The target is the MafI family immunity protein from *Demequina activiva*, and the binder is a nanobody. Residues are numbered sequentially along each chain as shown.

Target sequence: MMATPDFEEIRGRVRGLLIALGPILSSDEAGEVDELLEHAELGEGLRTLAWLIVEEEKVVAPADIREIESLAVRMGIVDELPPGLSQYGVDDG
Starting nanobody sequence: QVQLVESGGGSVQAGGSLRLSCAASGSTLSFYLIGWFRQAPGKEREGVAALYTDTGRAYYADSVKGRFTVSLDNAKNTVYLQMNSLKPEDTALYYCAARDRSTRRYVSSDGWAYWGQGTQVTVSA

Predicted structure:
Amino acid sequence: MMATPDFEEIRGRVRGLLIALGPILSSDEAGEVDELLEHAELGEGLRTLAWLIVEEEKVVAPADIREIESLAVRMGIVDELPPGLSQYGVDDG
Amino acid sequence: QVQLVESGGGSVQAGGSLRLSCAASGSTLSFYLIGWFRQAPGKEREGVAALYTDTGRAYYADSVKGRFTVSLDNAKNTVYLQMNSLKPEDTALYYCAARDRSTRRYVSSDGWAYWGQGTQVTVSA
């Protein structure tokens, strides 16, 4: 269990992603992630966001991909991220 | 095409309350995802709240959860951000943003397509 300042920082960063990625999420998808965060399932919340991007072929900013990858490193779950995630980070010019 | 105009900003002492308004014209907000964002000097713009108008569900940044509430008045085509228990850290330029939900497939992280010009909130200690 992660019960330190790292936990609250990571939760806050995942919530920031949840809001920033709102345009690519349905209300139900956002609710699923929010519920995971409320129950301290931060890794599952991040994994869910990442898999939604790839499985639904959603295009996002490269910065959001980098944030997901950075958080996955912090949480030790890089191997749970979907293959090819970075190809969905598209510069808007 | 929707145009967004924020209002209701101002100066308030810590512990106070403000209500921001985001009035929309050109289209009804009932087809939009609505967000509130803020940018403090020298910092990146950050998401504060999102409102899914189809279900009425709202989501909040950790830093404001429990203190801020977003709502929609369909008759006035206006979204509100009620800000309670304000802190100096809430000082920022506040923007509302919208995304047309009828085109939901491929969007960037800036898929918040429409933005207001912002309204300043200043919270003094």
């Amino acid at each position: 269990m992660m019960a330190t300042p790292d936990f609250e920082e990571i939760r806050g960063r995942v919530r920031g992603l949840l809001i920033a990625l709102g345009p690519i999420l349905s209300s139900d998808e956002a609710g699923e992630v929010d519920e995971l965060l409320e129950h301290a399932e931060l890794g599952e919340g991040l994994r869910t966001l990442a898999w939604l991007i790839v499985e639904e072929e959603k295009v996002v900013a490269p910065a959001d991909i980098r944030e997901i990858e950075s958080l996955a490193v912090r949480m030790g779950i890089v191997d749970e991220l979907p293959p090819g995630l970075s190809q969905y980070g598209v510069d808007d010019g | 095409q929707v145009q967004l105009v924020e209002s209701g900003g101002g100066s308030v002492q810590a512990g106070g309350s403000l209500r921001l308004s985001c009035a929309a014209s050109g289209s009804t907000l009932s087809f939009y995802l609505i967000g509130w964002f803020r940018q403090a000097p020298g910092k990146e713009r950050e998401g504060v709240a999102a409102l899914y108008t189809d279900t009425g569900r709202a989501y909040y940044a950790d830093s404001v959860k429990g203190r801020f509430t977003v709502s929609l008045d369909n008759a006035k085509n206006t979204v509100y951000l009620q800000m309670n228990s304000l802190k100096p850290e809430d000082t920022a330029l506040y923007y509302c943003a919208a995304r047309d939900r009828s085109t939901r497939r491929y969007v960037s992280s800036d898929g918040w397509a429409y933005w207001g010009q912002g309204t300043q909130v200043t919270v003094s200690a």

The structures and binding effects described here are computed estimates, not measurements, and would need experiments to confirm them.

The first mutant carries two mutations, p.Leu33Ala in CDR1 and p.Val107Ile in CDR3, and its predicted binding is weaker than that of the parent sequence. In the parent sequence, Leu33 rests against target Gly22 and Pro23, while Val107 makes only light contact with target Ile24 and Val59. Ala33 has no lasting contact with the target, and Ile107 keeps just a light touch on Val59. The shorter alanine probably gives up useful hydrophobic contact, although the paired change means the loss can't be pinned on it alone. The parent sequence is unchanged.

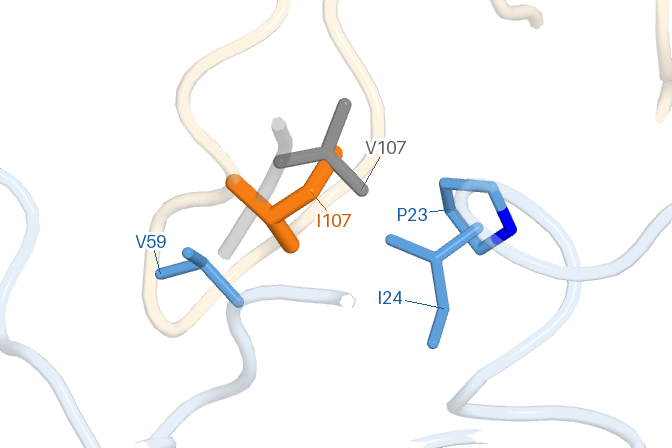
Close-up of p.Val107Ile with target residues Pro23, Ile24 and Val59; the old side chain is gray, the new one orange and the target's residues blue. In every panel, a dashed line is a polar contact in that particular model; the description keeps to bonds found in a majority of the models.

The next mutant combines p.Thr55Phe in CDR2 with p.Ser108Thr in CDR3. Predicted binding is again weaker, so neither mutation is kept. Thr55 hydrogen-bonds to target Ser27 and lies against it; Phe55 only grazes that serine. Thr108 shifts from light contact with Val59, Val60 and Ala61 to light contact with Asp92. Elsewhere, binder Arg57 gains a hydrogen bond to the backbone of Ser27, and the backbone of binder Ser109 gains one to Asp92. A likely factor is that phenylalanine can't replace threonine's side-chain hydrogen bond to a polar serine, but the two mutations are not separated.

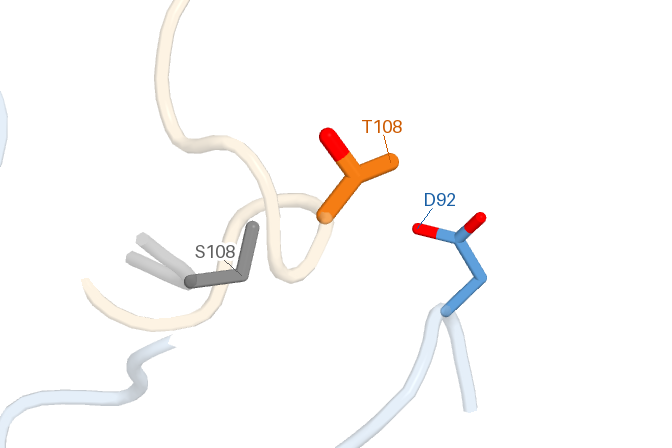
Close-up of p.Ser108Thr with target residue Asp92, the old binder laid onto the new pose.

p.Arg57Lys, in CDR2, is computed to be favorable, and it becomes part of the parent sequence. Arg57 sits at the edge of the interface, lightly touching target Ser27 and Asp28, and Lys57 touches only Ser27. Val107 in CDR3 now settles against target Val59. The positive charge is retained, and the small change in contacts at position 57 does not really explain the gain.

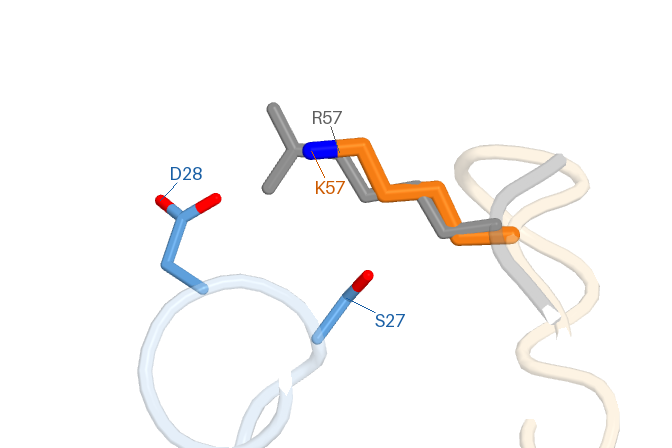
Close-up of p.Arg57Lys with target residues Ser27 and Asp28.

With p.Ser108Gly, in CDR3, predicted binding is about level with the parent sequence, which therefore stays as it is. Ser108 lies against target Asp92, whereas Gly108 has only slight contact with Val59. Two other contacts disappear: the hydrogen bond from binder Tyr59 to the backbone of Ser27, and the contact between binder Val107 and target Val59. Since losing all of this costs nothing overall in the prediction, these contacts probably contribute little.

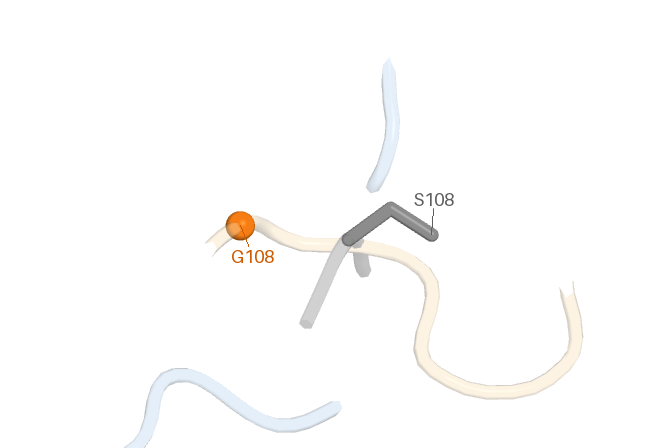
Close-up of p.Ser108Gly, the old binder laid onto the new pose, with no target residue close enough to be drawn.

p.Trp112Asp, also in CDR3, is computed to be strongly unfavorable, and the tryptophan stays. Trp112 covers target Pro23 and hydrogen-bonds to the backbone of Ala20. For Asp112 the modelled complex is too uncertain for its contacts to be read. A small, charged side chain is probably a poor substitute for a large aromatic one beside a proline.

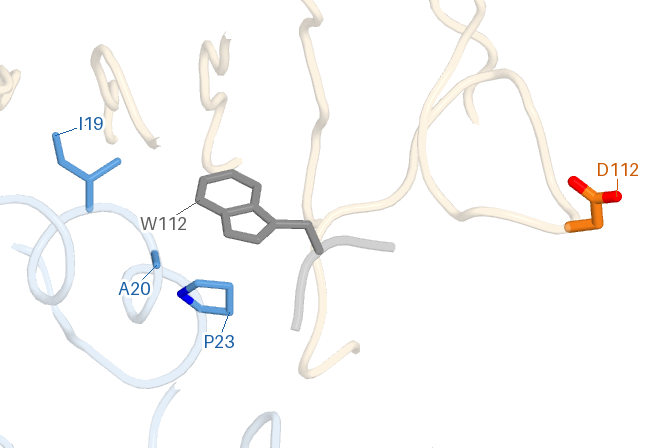
Close-up of p.Trp112Asp with target residues Ile19, Ala20 and Pro23, the variant laid onto the earlier design's pose.

Another double mutant joins p.Tyr32Lys in CDR1 to p.Arg99His in CDR3. Its predicted binding is stronger, and both mutations enter the parent sequence. Tyr32 hydrogen-bonds to the backbone of target Pro23; Lys32 instead reaches the backbone of Leu25. His99 keeps the contact with Pro23 that Arg99 had. Histidine's ring may suit the proline well, but nothing here shows which of the two mutations brings the gain.

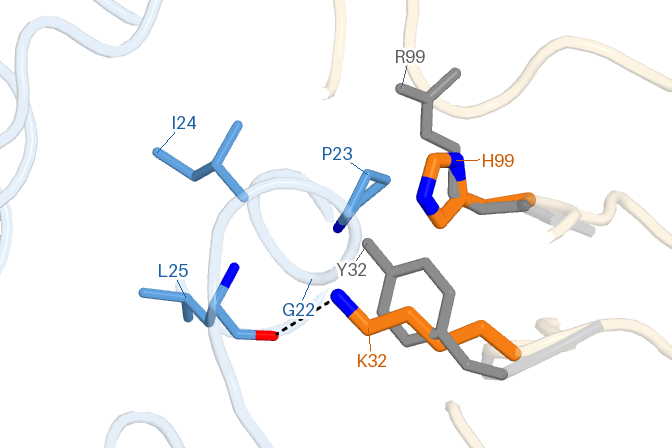
Close-up of p.Tyr32Lys and p.Arg99His with target residues Gly22, Pro23, Ile24 and Leu25.

In the p.Lys57Arg mutant, arginine returns to CDR2 position 57, and predicted binding is far weaker. Lysine is retained. On paper the arginine looks better connected: Lys57 only brushes target Ser27, while Arg57 hydrogen-bonds to that residue's backbone and forms a salt bridge with Asp28. The contacts therefore don't explain the drop, a reminder that more visible bonds need not mean a better predicted binder.

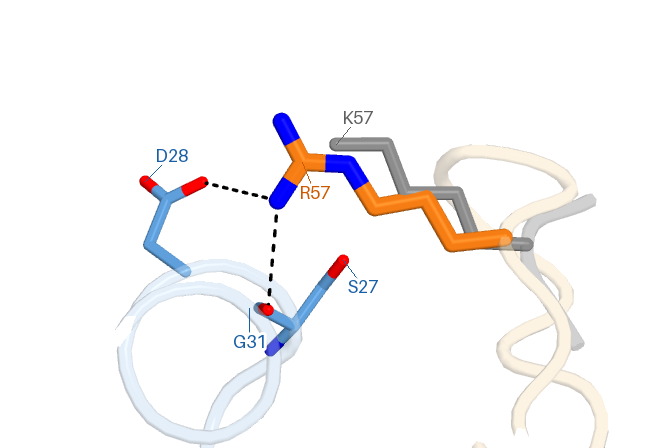
Close-up of p.Lys57Arg with target residues Ser27, Asp28 and Gly31.

p.Leu33Ala now appears by itself, and it is computed to be strongly unfavorable. The parent sequence keeps its CDR1 leucine, which lies against target Gly22 and Pro23; Ala33 retains only a faint contact with Gly22. This isolates the mutation from the first mutant and supports the inference that leucine's larger hydrophobic side chain matters here.

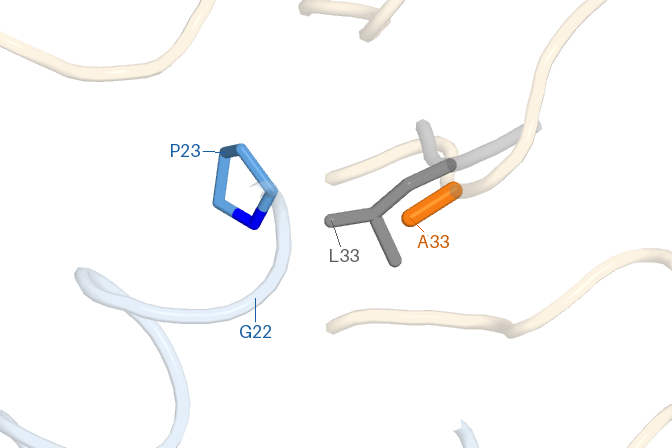
Close-up of p.Leu33Ala with target residues Gly22 and Pro23.

p.Thr55Asn, in CDR2, gives stronger predicted binding and is carried forward. Thr55 hydrogen-bonds to target Ser27 and sits against it, while Asn55 merely skims it. Nearby, however, binder Asp54 gains a hydrogen bond to Ser27, and binder Tyr59 now leans on target Leu18. The benefit may thus come through the neighbors, with asparagine keeping the position polar and uncharged.

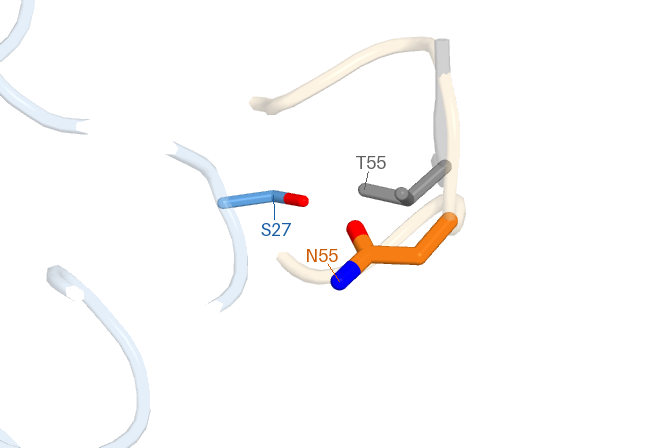
Close-up of p.Thr55Asn with target residue Ser27.

The following mutant has p.Ala50Ile and p.Tyr52Arg, both in CDR2, and its predicted binding is far weaker. Neither is adopted. In the parent sequence, Ala50 comes only lightly against target Ile19, but Tyr52 is central: it hydrogen-bonds to the backbone of Gly22 and covers Ser26, Ser27 and Ala30. The mutant's modelled interface is too uncertain to show what replaces these contacts. Losing the aromatic ring is a plausible cause, as is the added bulk at position 50, and this mutant can't tell them apart.

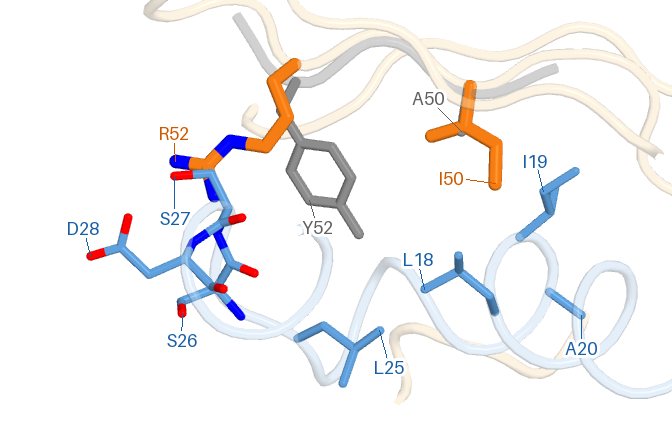
Close-up of p.Tyr52Arg and p.Ala50Ile with target residues Leu18, Ile19, Ala20, Leu25, Ser26, Ser27 and Asp28, the variant laid onto the earlier design's pose.

p.Lys57Arg is tried once more, now beside Asn55, and is computed to be unfavorable, though less severely than before. Lysine stays in the parent sequence. Lys57 has no lasting target contact in this context, and Arg57 makes only light ones, to Ser27, Asp28 and Gly31. As before, the contacts give no clear reason for lysine's advantage.

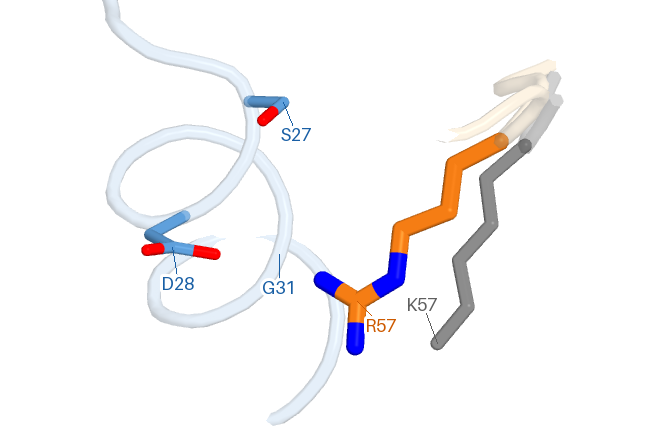
Close-up of p.Lys57Arg with target residues Ser27, Asp28 and Gly31.

p.Tyr59Trp, in CDR2, makes predicted binding far weaker, and the tyrosine remains. Tyr59 lies against target Leu18, Ala30, Gly31 and Asp34 and hydrogen-bonds to the backbone of Gly31. Trp59 keeps all four neighbors and adds Ser27, but loses that hydrogen bond. Binder Asp54 also loses its bond to Ser27, while Tyr52 gains one to the backbone of Leu25 and Ser108 one to Asp64. The larger ring may be too bulky for this spot, though the contacts alone don't settle it.

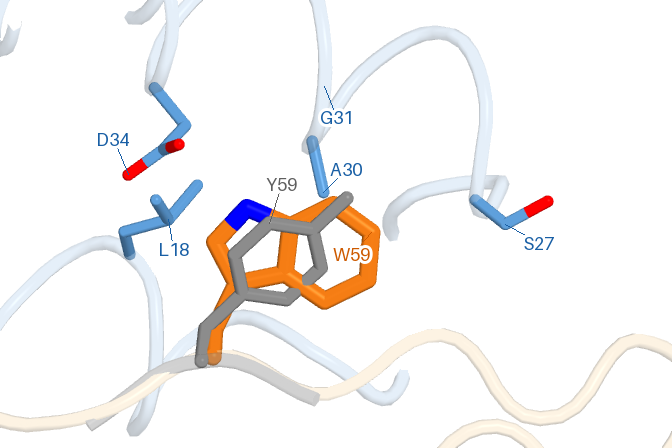
Close-up of p.Tyr59Trp with target residues Leu18, Ser27, Ala30, Gly31 and Asp34.

p.Ala50Phe, in CDR2, is computed to be strongly unfavorable and is not kept. Ala50 only lightly meets target Ile19, whereas Phe50 presses on both Ile19 and Gly22. Tyr52 gains a hydrogen bond to the backbone of Leu25 and binder Asp62 gains contact with target Arg11, but Trp112 loses its hydrogen bond to the backbone of Ala20. The large side chain probably disturbs its surroundings more than its own new contacts repay.

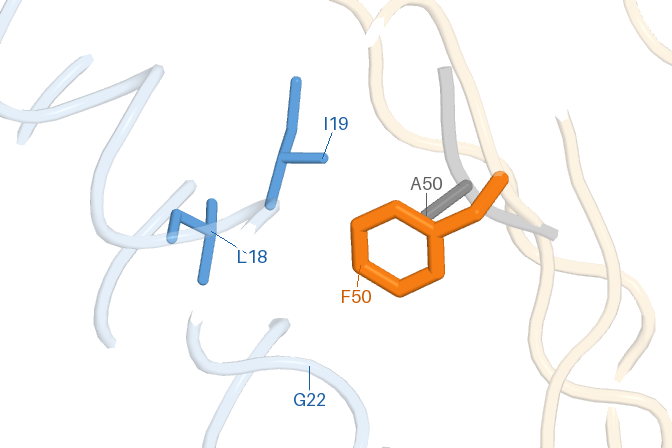
Close-up of p.Ala50Phe with target residues Leu18, Ile19 and Gly22.

With p.Tyr59Arg, predicted binding is again far weaker, and the parent sequence holds. Of Tyr59's contacts with Leu18, Ala30, Gly31 and Asp34, Arg59 keeps only the one with Asp34, and the hydrogen bond to the backbone of Gly31 is gone. Tyr52 picks up a hydrogen bond to the backbone of Leu25. A charged side chain probably suits the hydrophobic part of this patch, around Leu18, poorly.

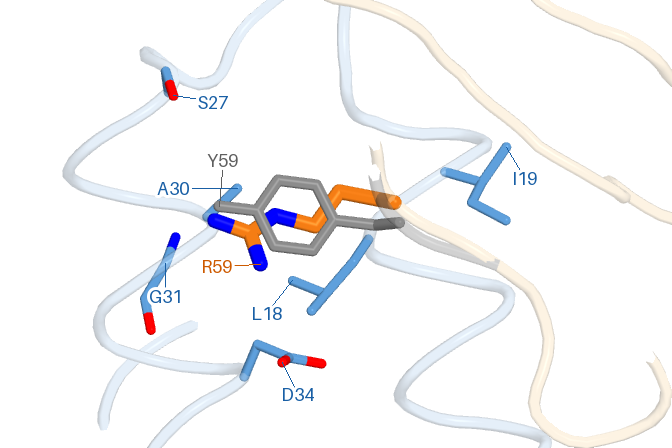
Close-up of p.Tyr59Arg with target residues Leu18, Ile19, Ser27, Ala30, Gly31 and Asp34.

p.Ser108Met, in CDR3, leaves predicted binding essentially unchanged, so the serine stays. Neither Ser108 nor Met108 has a lasting contact with the target in this context. That fits the flat result: a longer, hydrophobic side chain finds nothing to hold here.

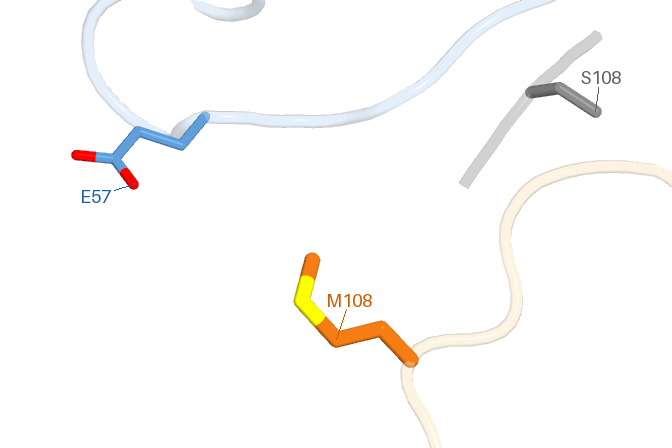
Close-up of p.Ser108Met with target residue Glu57, the old binder laid onto the new pose.

p.Tyr59Ile in CDR2 comes together with p.Ser109Ala in CDR3. The pair is computed to be favorable, and both mutations join the parent sequence. Ile59 holds on to target Leu18 and Asp34 and adds Ile19, but gives up Ala30, Gly31 and the hydrogen bond to the latter's backbone. Ala109 loses Ser109's light contact with Val60 and Ala61. Meanwhile, binder Lys57 reaches Gly31 and forms a salt bridge with Asp34. A compact hydrophobic side chain at position 59 may suit Leu18 and Ile19, but the share owed to each mutation is unknown.

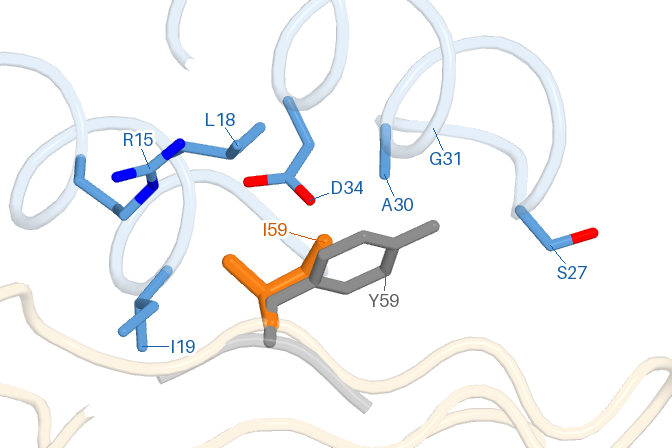
Close-up of p.Tyr59Ile with target residues Arg15, Leu18, Ile19, Ser27, Ala30, Gly31 and Asp34.

The mutant with p.Arg101Lys and p.Gly111Leu, both in CDR3, has predicted binding on a par with the parent sequence, which is left alone. Position 101 has no lasting target contact with either residue. Gly111 only lightly meets target Pro23, while Leu111 lies against Leu21, Pro23 and Ile24. That extra hydrophobic contact brings no overall predicted gain, and the contacts don't show why.

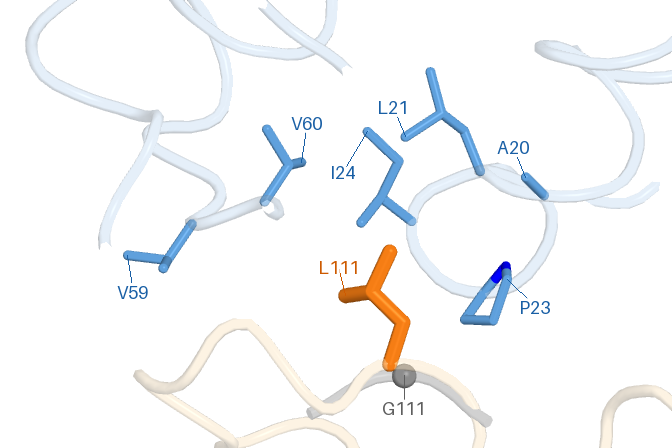
Close-up of p.Gly111Leu with target residues Ala20, Leu21, Pro23, Ile24, Val59 and Val60.

p.Asn55Asp in CDR2 and p.Trp112Gly in CDR3 are combined next, and predicted binding is weaker. Both original residues stay. Asp55 keeps Asn55's hydrogen bond to target Ser27 but places a negative charge near negative Asp28. Gly112 loses Trp112's contact with Pro23 and its hydrogen bond to the backbone of Ala20. Lys57 moves onto Ser27 and drops its salt bridge with Asp34, while binder Tyr106 moves against Pro23. Like-charge repulsion and the missing aromatic ring could both contribute, and they are not separated.

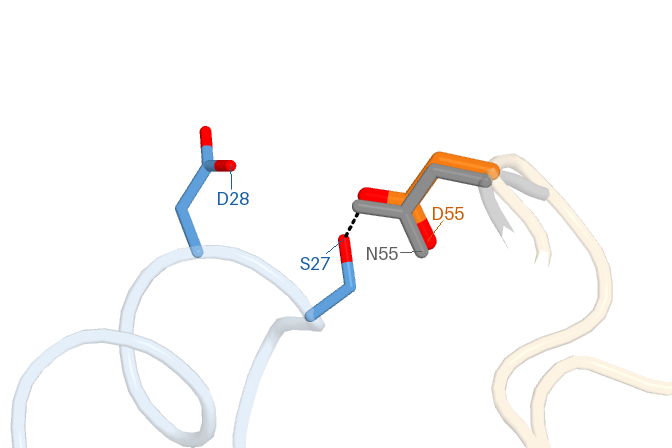
Close-up of p.Asn55Asp with target residues Ser27 and Asp28.

In the mutant with p.Tyr52Gln in CDR2 and p.Gly111Ser in CDR3, predicted binding is far weaker, and neither mutation is kept. Tyr52 hydrogen-bonds to the backbone of Gly22 and covers Ser26, Ser27 and Ala30; Gln52 is left with Ser27 alone, which it contacts and hydrogen-bonds. Ser111 sits more firmly on Pro23 than Gly111, and Ala109 gains contacts with Asp91 and Asp92 and a backbone-to-backbone hydrogen bond with Ala61. Against that, Asn55 loses its bond to Ser27, and Lys57 loses Gly31 and its salt bridge with Asp34. Glutamine is polar but has no aromatic ring, which probably matters at position 52, though the second mutation leaves some doubt.

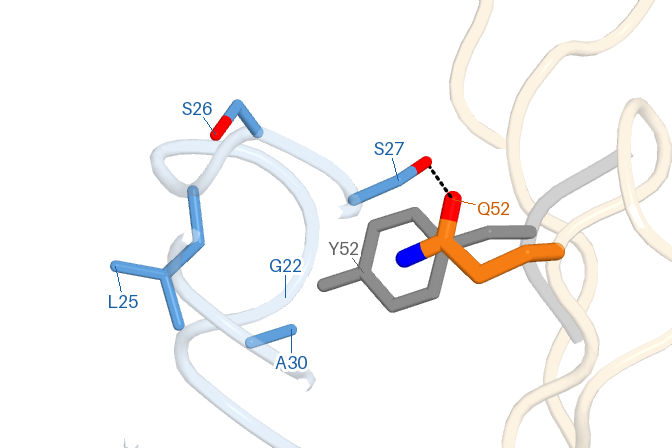
Close-up of p.Tyr52Gln with target residues Gly22, Leu25, Ser26, Ser27 and Ala30.

The best design is therefore the parent sequence that includes p.Tyr59Ile and p.Ser109Ala, together with p.Tyr32Lys, p.Thr55Asn, p.Arg57Lys and p.Arg99His. Its predicted binding is far stronger than that of the starting nanobody.

Final nanobody sequence: QVQLVESGGGSVQAGGSLRLSCAASGSTLSFKLIGWFRQAPGKEREGVAALYTDNGKAIYADSVKGRFTVSLDNAKNTVYLQMNSLKPEDTALYYCAAHDRSTRRYVSADGWAYWGQGTQVTVSA

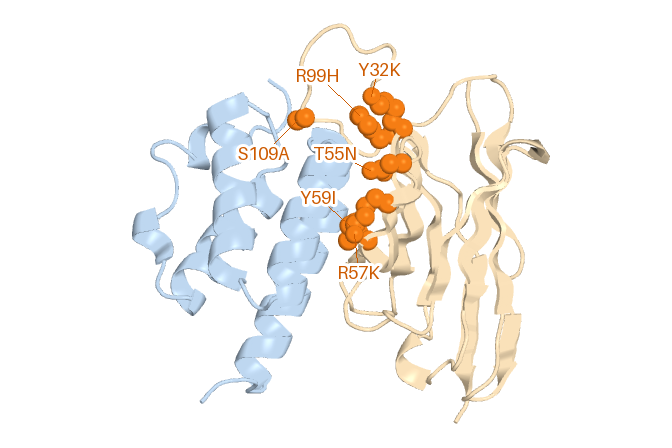
The whole final complex, with the target in pale blue, the binder in pale orange and the side chains that differ from the start as orange spheres.

For this target, the predictions favor a hydrophobic and aromatic core bordered by well-placed charges. Leu33 should stay a sizeable hydrophobic residue against target Gly22 and Pro23, since alanine is worse both alone and in combination. Trp112 should stay aromatic over Pro23: aspartate is far worse, and glycine is worse in a double mutant. Tyr52 also looks worth keeping for its reach across Gly22 to Ala30, although both of its replacements came with a second mutation.

Position 50 favors small alanine; phenylalanine alone is far worse, and isoleucine fares badly in a pair. At position 59, isoleucine beside target Leu18 and Ile19 is favored, with the caveat that it arrived with p.Ser109Ala, while tryptophan and arginine are both poor choices. Position 55 favors a small, polar, uncharged side chain near Ser27, with asparagine ahead of threonine. Position 57 favors lysine over arginine in every comparison, for reasons the contacts don't reveal.

In the framework, Asp62 pairs with target Arg11 and Arg15, and Lys65 with Glu38. Neither was varied, so keeping them is a sensible default rather than a tested lesson. Position 108 is tolerant, with glycine and methionine both neutral, so effort is better spent elsewhere. Above all, avoid trimming the residues that cover Gly22 and Pro23, adding bulk at position 50, or judging a mutation only by the number of contacts it gains.